# Mutating a nanobody against a Nitrosomonadaceae helix-turn-helix protein

The target was a helix-turn-helix protein from Nitrosomonadaceae bacteria, possibly a single domain of a larger protein. The binding site lay mostly on its helices, where acidic side chains sit among hydrophobic ones.

Target sequence: MVTIEQYRQICAEWNGDSAEFSWLVEHGDIAGVSQRAIADEFEFAPSTVSRWAAGEALPHKRIQKLVIGVLEKKARRLENAAANAIPLPRKIAGHEQSLPQS

Starting nanobody: QVQLQESGGGLVQPGSSLRLSCAASGHSFQIFNLHWVRQAPGKGPEWVSIIKHDGSETNYATSVKGRFSISRDNPSKTLYLQMNSLRPEDSAVYYCARDDRPQTEELIPSVDFAYRGQGTQVTVSS

This is the structural model for those sequences.
Amino acid sequence: MVTIEQYRQICAEWNGDSAEFSWLVEHGDIAGVSQRAIADEFEFAPSTVSRWAAGEALPHKRIQKLVIGVLEKKARRLENAAANAIPLPRKIAGHEQSLPQS
Amino acid sequence: QVQLQESGGGLVQPGSSLRLSCAASGHSFQIFNLHWVRQAPGKGPEWVSIIKHDGSETNYATSVKGRFSISRDNPSKTLYLQMNSLRPEDSAVYYCARDDRPQTEELIPSVDFAYRGQGTQVTVSS
């Protein structure tokens, strides 16, 4: 089973590998990102994104990189949220948001 | 980029055993099915074995079934081929290869891969 940390690391290391791209889109649920969410974000039809996930078609490498950037960011946010599930540390001096993220 | 490096080959007598290793770089090793393929001088490539990305299933060419065992250790990013009861016809360069095809329920042989190592030589002679 691929963890949130492992998913993020695959995104961070990505250097143009199309099979990795398709796999990451197919398994975007690990990062909390549906194929429909990707389609909406980048203004593609949902069927286009499902073809990417299936390895049946690929967008230009520039688009692949942008999509993976979104996936990495979302995975990092989930990874940080899991780490912050332990008791909240003392407040930082000054006004702060209720759930700071790093 | 994915890099694969085979090792563990050598010159051995018939009936001997060898264990081949394939070390991978990067963080995506655990998501791909992997193959062993071999090529003897002057011959086309011959598929040897496949293992599922999670190690749960394997398949073998009939010529090696019962003698060879494929395994993987995803934490160490290493693929293995245990070769027992070696024969002269097993002499070849052995390659590990990543299966970039869309994954299915069946473990399908192939010899056509974008990502493979440089190979390790196995020579079995009396």
């Amino acid at each position: 089973m691929v963890t949130i940390e492992q998913y993020r690391q695959i995104c961070a290391e990505w250097n143009g590998d199309s099979a990795e791209f398709s796999w990451l889109v197919e398994h975007g649920d690990i990062a909390g990102v549906s194929q429909r969410a990707i389609a909406d974000e980048f203004e593609f039809a949902p069927s286009t994104v499902s073809r990417w996930a299936a390895g049946e078609a690929l967008p230009h490498k520039r688009i692949q990189k942008l999509v993976i950037g979104v996936l990495e960011k979302k995975a990092r946010r989930l990874e940080n949220a899991a780490a912050n599930a332990i008791p909240l540390p003392r407040k930082i001096a000054g006004h702060e948001q209720s759930l700071p993220q790093s | 980029q994915v890099q694969l490096q085979e090792s563990g080959g050598g010159l051995v007598q018939p009936g001997s055993s060898l264990r081949l290793s394939c070390a991978a770089s990067g963080h995506s090793f655990q998501i791909f099915n992997l193959h062993w393929v071999r090529q003897a001088p002057g011959k086309g490539p011959e598929w040897v074995s496949i293992i599922k990305h999670d190690g749960s299933e394997t398949n073998y060419a009939t010529s090696v079934k019962g003698r060879f065992s494929i395994s993987r250790d995803n934490p160490s990013k290493t693929l293995y081929l245990q070769m027992n009861s070696l024969r002269p016809e097993d002499s070849a360069v052995y390659y590990c290869a990543r299966d970039d095809r869309p994954q299915t329920e069946e473990l399908i042989p192939s010899v056509d891969f974008a990502y493979r190592g440089q190979g390790t030589q196995v020579t079995v002679s009396s």

Residues are numbered sequentially along each chain, without an antibody numbering scheme. In the starting nanobody's CDR1 loop, His27 rested against target Glu13, while Ser28 touched target Ile10 and hydrogen-bonded to target Glu20. Further along that loop, Ile31 met target Trp23, and Phe32 covered target Ala19 and Glu20. From CDR3, Arg98 formed a salt bridge with target Asp17, and Asp100 lay against target Ala19.

Every structure and binding outcome here was computed, and none was measured. Each mutant was built from, and compared with, the best design so far, called the reference.

1. By the model's reckoning, Gly26Asn + Ile31Phe was a far weaker binder than the starting reference. Binder Gly26 had made no lasting contact, whereas Ile31 had leaned on target Trp23. A phenyl ring may have fitted poorly there, but the mutant could not be placed reliably, and either mutation could have been responsible.

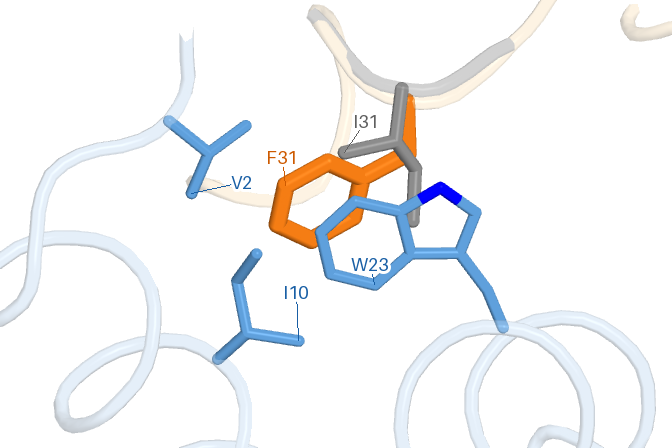
Ile31Phe overlaid on the reference pose near target Val2, Ile10 and Trp23, with the old side chain gray, the new one orange and target residues blue. Each close-up shows one of several predicted models, with close polar atoms joined by dashes; a bond that most other predictions lack is treated as absent in the text.

2. For Ser28Thr + Ala114Gln, predicted affinity fell sharply, and no dependable pose emerged. Binder Ala114 had not engaged the target, which casts suspicion on position 28. Threonine keeps the hydroxyl that bonded to target Glu20, but its extra methyl may have crowded the space beside target Ile10.

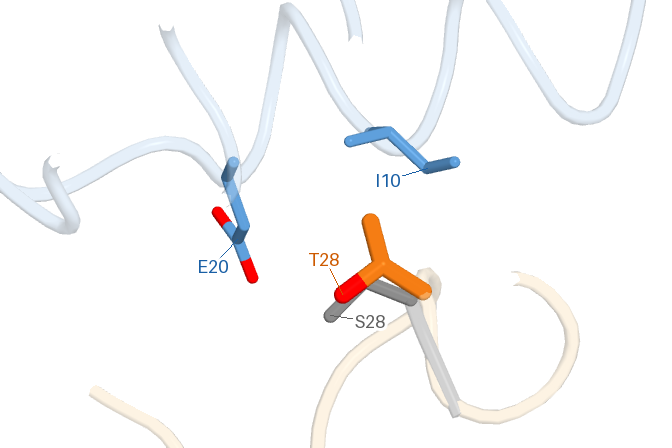
Ser28Thr overlaid on the reference pose, with target Ile10 and Glu20.

3. The model estimated that Arg98Tyr + Pro102Leu greatly diminished binding, leaving the nanobody's placement uncertain. Binder Pro102 had only grazed target Ala54. The likelier cost was the salt bridge from Arg98 to target Asp17, which an uncharged tyrosine cannot make.

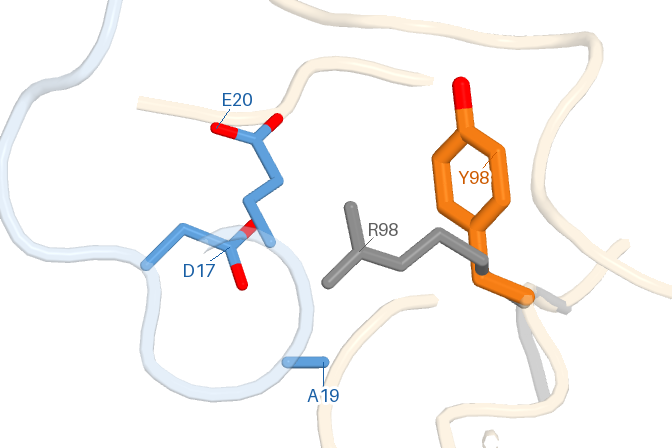
Arg98Tyr overlaid on the reference pose, with target Asp17, Ala19 and Glu20.

4. His27Glu + Asp100Trp was expected to leave the strength of the complex about unchanged. The pose shifted: binder Glu27 met target Gln9 and made a backbone hydrogen bond to target Glu13, while Trp100 reached target Trp23 as well as Ala19. Binder Val2 and Ser28 also engaged target Glu13, but Ser28 left target Glu20 and Ile31 left target Trp23. Gains and losses apparently cancelled, and the reference stayed.

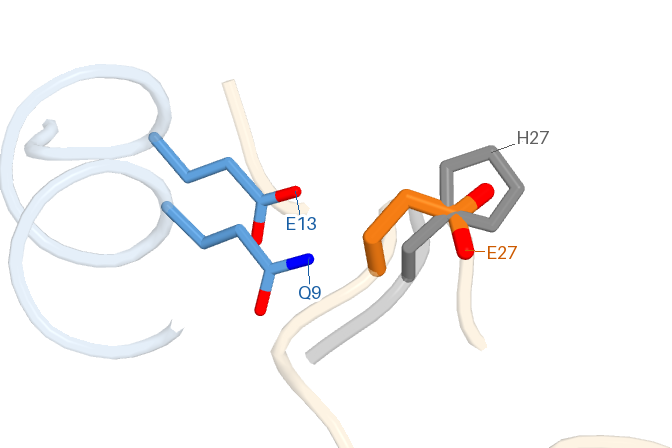
His27Glu near target Gln9 and Glu13, with the old binder overlaid on the new pose.

5. Carrying Gly26Gln, the modelled complex appeared more stable, and this mutant became the reference. Where glycine had no side chain to offer, glutamine lay against target Glu13, a reasonable match of polar amide and acid. Binder His27 also gained a hydrogen bond to target Gln9, and Gln30 reached target Val2, suggesting that CDR1 had settled more closely.

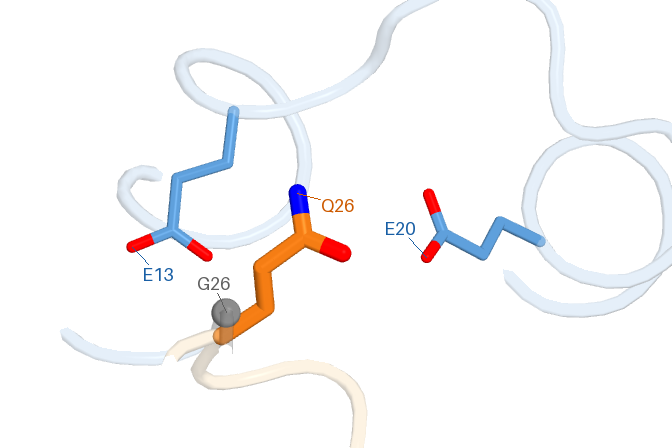
Gly26Gln with target Glu13 and Glu20.

6. Gln26Tyr + Arg98His was, by the model's account, a much weaker binder, with no trustworthy pose. In the reference, binder Gln26 touched target Glu13, and Arg98 bridged to both target Asp17 and Glu20. Histidine is shorter and mostly neutral, so it probably served those acids poorly, though the tyrosine may also have hurt.

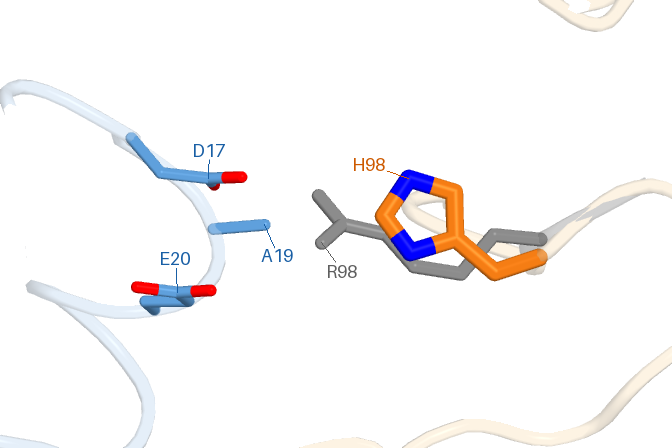
Arg98His overlaid on the reference pose, with target Asp17, Ala19 and Glu20.

7. For His27Ser, computed affinity stayed about level, and the mutation was not kept. Serine gave up histidine's hydrogen bond to target Gln9 but still touched it, and it preserved the side-chain and backbone hydrogen bonds to target Glu13. A small hydroxyl seemed able to stand in for the ring.

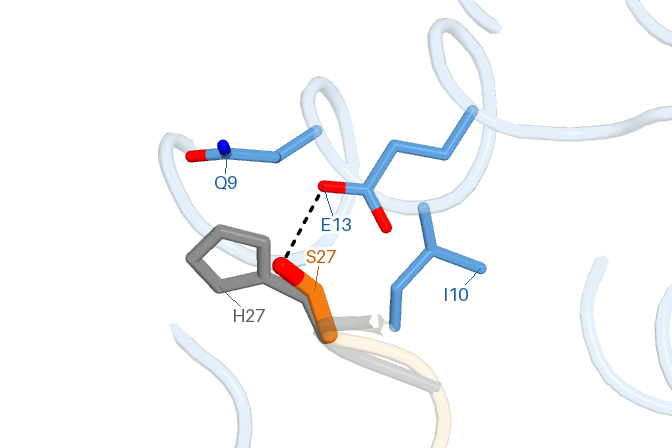
His27Ser with target Gln9, Ile10 and Glu13.

8. The model estimated that His27Thr + Pro102Tyr boosted binding, and both mutations joined the reference. Binder Thr27 kept the hydrogen bonds to target Glu13 while nestling against target Gln6, Gln9 and Ile10. Where proline had only brushed target Ala54, Tyr102 lay on target Ser22 and Trp23, hydrogen-bonding to that tryptophan's backbone and to target Glu26. Either mutation, or both, could have supplied the gain.

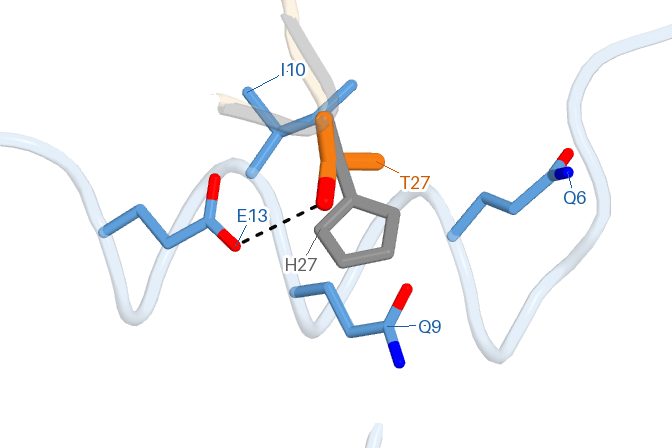
His27Thr with target Gln6, Gln9, Ile10 and Glu13.

9. Ser28Pro + Tyr115Phe was expected to weaken the complex severely, and the model settled on no clear arrangement. Proline cannot supply serine's hydrogen bond to target Glu20, and it constrains the backbone. That seemed a bigger change than removing the hydroxyl from binder Tyr115, which had scarcely reached target Asp17.

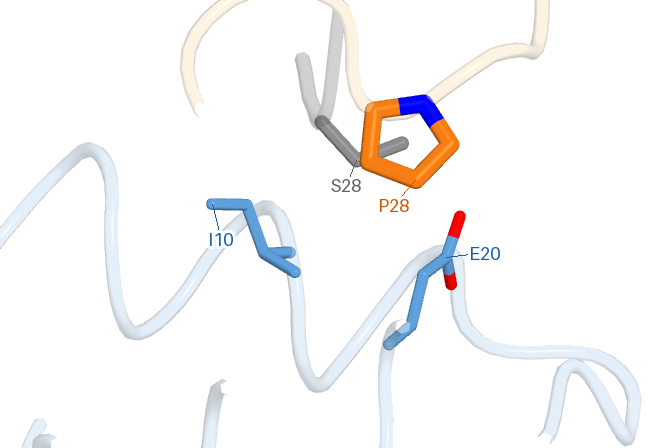
Ser28Pro overlaid on the reference pose, with target Ile10 and Glu20.

10. With Thr27Phe, the predicted complex appeared less stable than the reference. Threonine's hydrogen bonds to target Glu13 and its fit along that helix were gone, and in a shifted pose the ring merely skimmed target Asp17 and Glu20. Binder Arg98 also lost its bridge to target Glu20, and Gln30 left target Val2. The ring was probably too bulky for threonine's place.

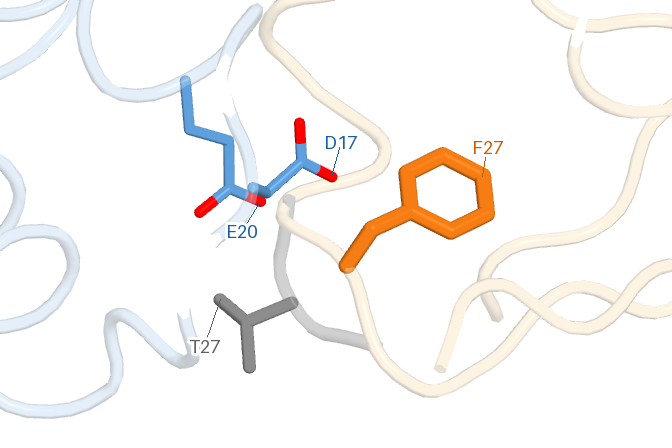
Thr27Phe near target Asp17 and Glu20, with the old binder overlaid on the new pose.

11. The model rated Arg98Leu + Tyr102Arg a weaker binder than the reference. Binder Arg102 traded tyrosine's contacts for a salt bridge to target Glu26 and a hydrogen bond to the backbone of target Ala54. Leu98 made no lasting contact, and the new bridge apparently did not repay those lost to target Asp17 and Glu20.

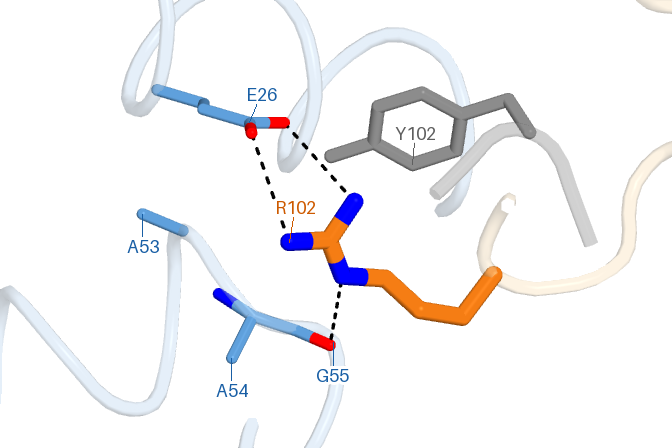
Tyr102Arg near target Glu26, Ala53, Ala54 and Gly55, with the old binder overlaid on the new pose.

12. For Ser28Asn + Arg98Gly, predicted affinity dropped steeply, and no reliable pose was found. Both original side chains had bonded to target Glu20. Glycine removed the positive charge while asparagine replaced a small hydroxyl with a larger amide, plausibly loosening the hold on that acid from both loops.

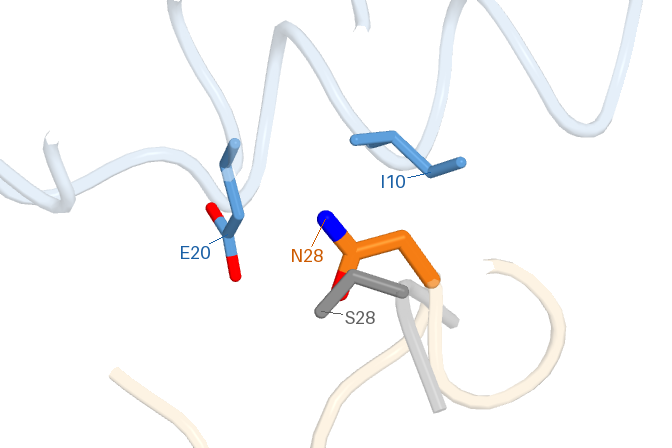
Ser28Asn overlaid on the reference pose, with target Ile10 and Glu20.

13. The model estimated that Thr27Trp greatly reduced binding. Tryptophan hydrogen-bonded to target Gln9 and kept the backbone bond to target Glu13, but it lost the side-chain bond to that acid and the contacts with target Gln6 and Ile10. As with phenylalanine, bulk may have been the problem, although the contacts do not fully explain so large a drop.

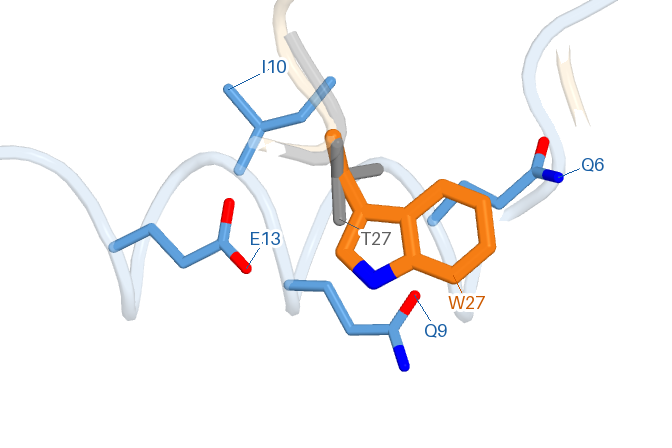
Thr27Trp with target Gln6, Gln9, Ile10 and Glu13.

14. Phe32Thr + Asp100Asn was expected to weaken the complex. Binder Thr32 no longer covered target Ala19 and Glu20, and Asn100 only just reached target Ala19. Binder Gln30 gained a hydrogen bond to target Gln6, and Ile31 picked up target Val2 and Ile10, but other contacts slipped. Thinner packing around target Ala19 was a plausible cause.

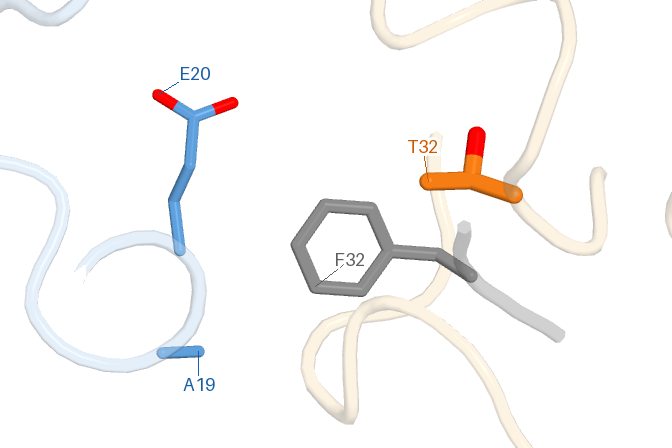
Phe32Thr with target Ala19 and Glu20.

15. Carrying Arg98Leu + Tyr102Phe, the modelled complex appeared far less stable, and its geometry was uncertain. Leucine could not bridge to target Asp17 and Glu20, and phenylalanine lacked the hydroxyl for bonding to target Glu26. The same leucine had fared less badly alongside binder Arg102, perhaps because arginine still offered that glutamate a partner.

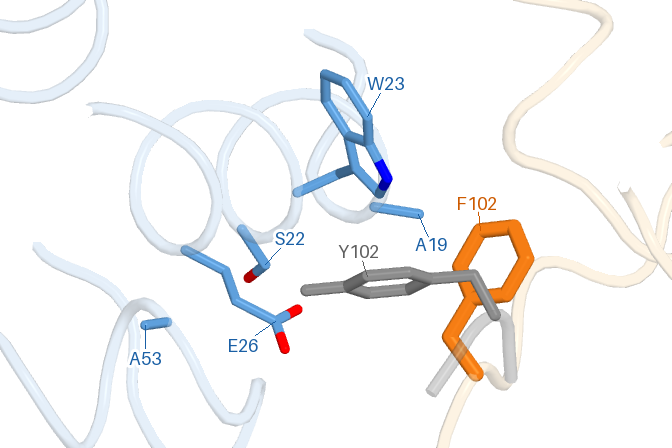
Tyr102Phe overlaid on the reference pose, with target Ala19, Ser22, Trp23, Glu26 and Ala53.

16. By the model's reckoning, Ser28Ile was a far weaker binder, with no credible placement on the target. Here position 28 was changed alone. Isoleucine is larger and cannot hydrogen-bond to target Glu20. Together with the threonine, proline and asparagine mutants, this suggested a tight space beside target Ile10 suited to a small hydroxyl side chain.

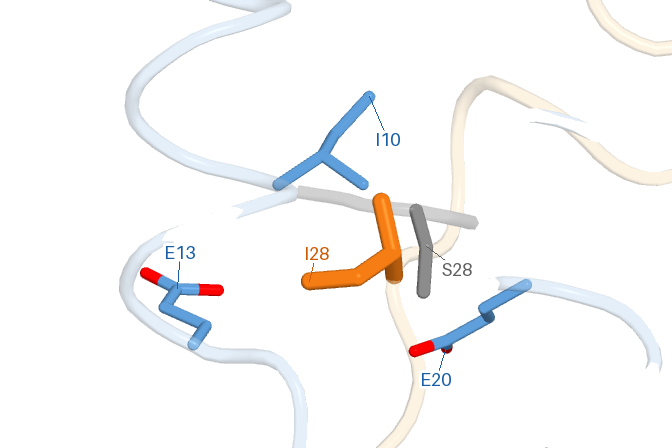
Ser28Ile overlaid on the reference pose, with target Ile10, Glu13 and Glu20.

17. For Ile31Met + Asp100Ser, computed affinity fell a long way. Binder Met31 kept the contact with target Trp23 and added target Val2 and Ile10, while Ser100 lost touch with target Ala19. These contacts do not readily explain the size of the loss, but they show that touching more of the target need not help.

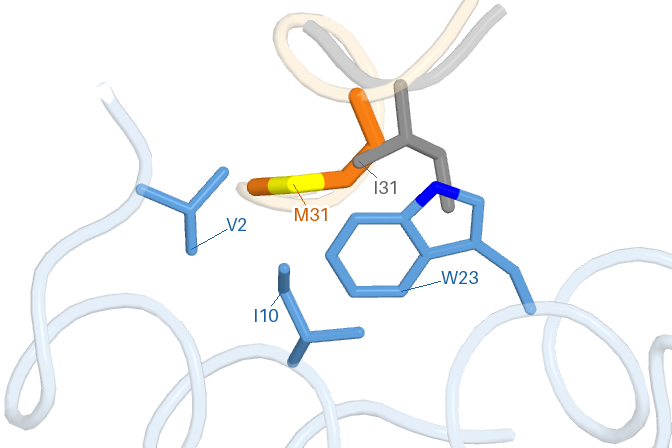
Ile31Met with target Val2, Ile10 and Trp23.

18. The model estimated that Leu34Met + Thr104Arg improved binding, and the pair entered the reference. Binder position 34 had no steady target contact before or after. Unlike threonine, Arg104 reached the target, lying on its Trp23 and forming a salt bridge with its Glu26, while binder Tyr102 came off that tryptophan. Arginine suits an aromatic ring beside an acid, making it the likelier contributor, though it was not tested alone.

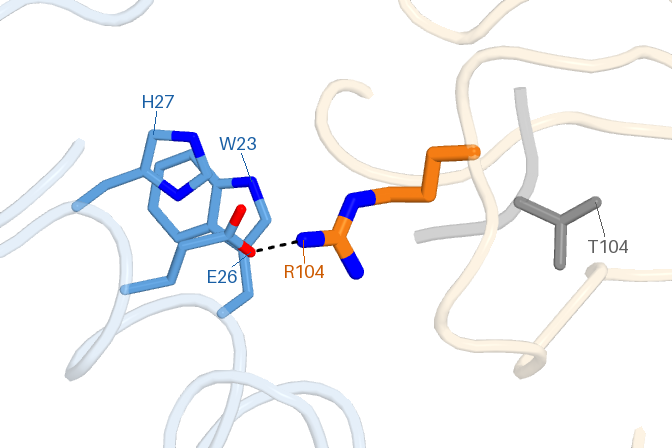
Thr104Arg with target Trp23, Glu26 and His27.

19. Tyr102Val was expected to leave the complex about as strong as before, and it was not kept. Binder Tyr102 had by now been resting against target Glu26 and Ala54, and valine retained only the alanine contact. With binder Arg104 engaging target Trp23 and Glu26, the tyrosine ring seemed dispensable.

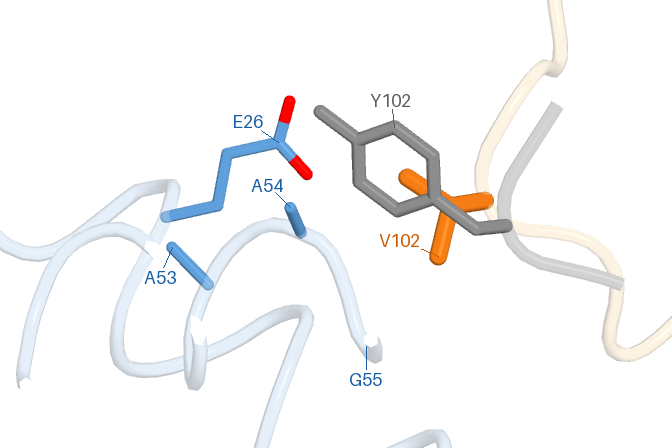
Tyr102Val with target Glu26, Ala53, Ala54 and Gly55.

The best design overall was mutant 18, which differed from the start by Gly26Gln + His27Thr + Leu34Met + Pro102Tyr + Thr104Arg. It was predicted to bind far better than the starting nanobody, and its interface was modelled with confidence.

Final nanobody: QVQLQESGGGLVQPGSSLRLSCAASQTSFQIFNMHWVRQAPGKGPEWVSIIKHDGSETNYATSVKGRFSISRDNPSKTLYLQMNSLRPEDSAVYYCARDDRYQREELIPSVDFAYRGQGTQVTVSS

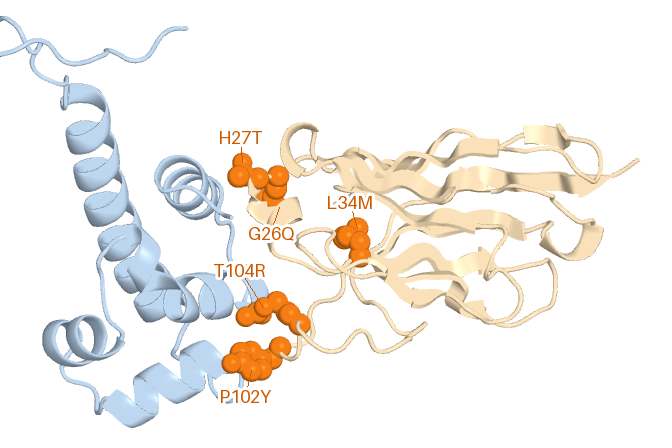
The whole final complex, with the target pale blue, the binder pale orange and side chains that differ from the start shown as orange spheres.

Against this target, the predictions favor a binder that gives the acids polar or positive partners while covering the hydrophobic residues between them. In CDR1, that means glutamine at 26 and a compact hydrogen-bonding residue such as threonine at 27, both facing target Glu13, followed by serine at 28 for target Glu20. Binder Ile31 and Phe32 supply packing on target Trp23 and Ala19, although each was changed only alongside another mutation.

In CDR3, the predictions favor arginine at 98 for target Asp17 and Glu20, and probably another at 104 for target Trp23 and Glu26. Every mutant lacking Arg98 fared worse, though each carried a second mutation. Position 100 seems best filled by a side chain that reaches target Ala19, and position 102 accepts tyrosine or valine once Arg104 is present. The changes to avoid are phenylalanine or tryptophan at 27, replacement of the serine at 28, and loss of the positive charge at 98.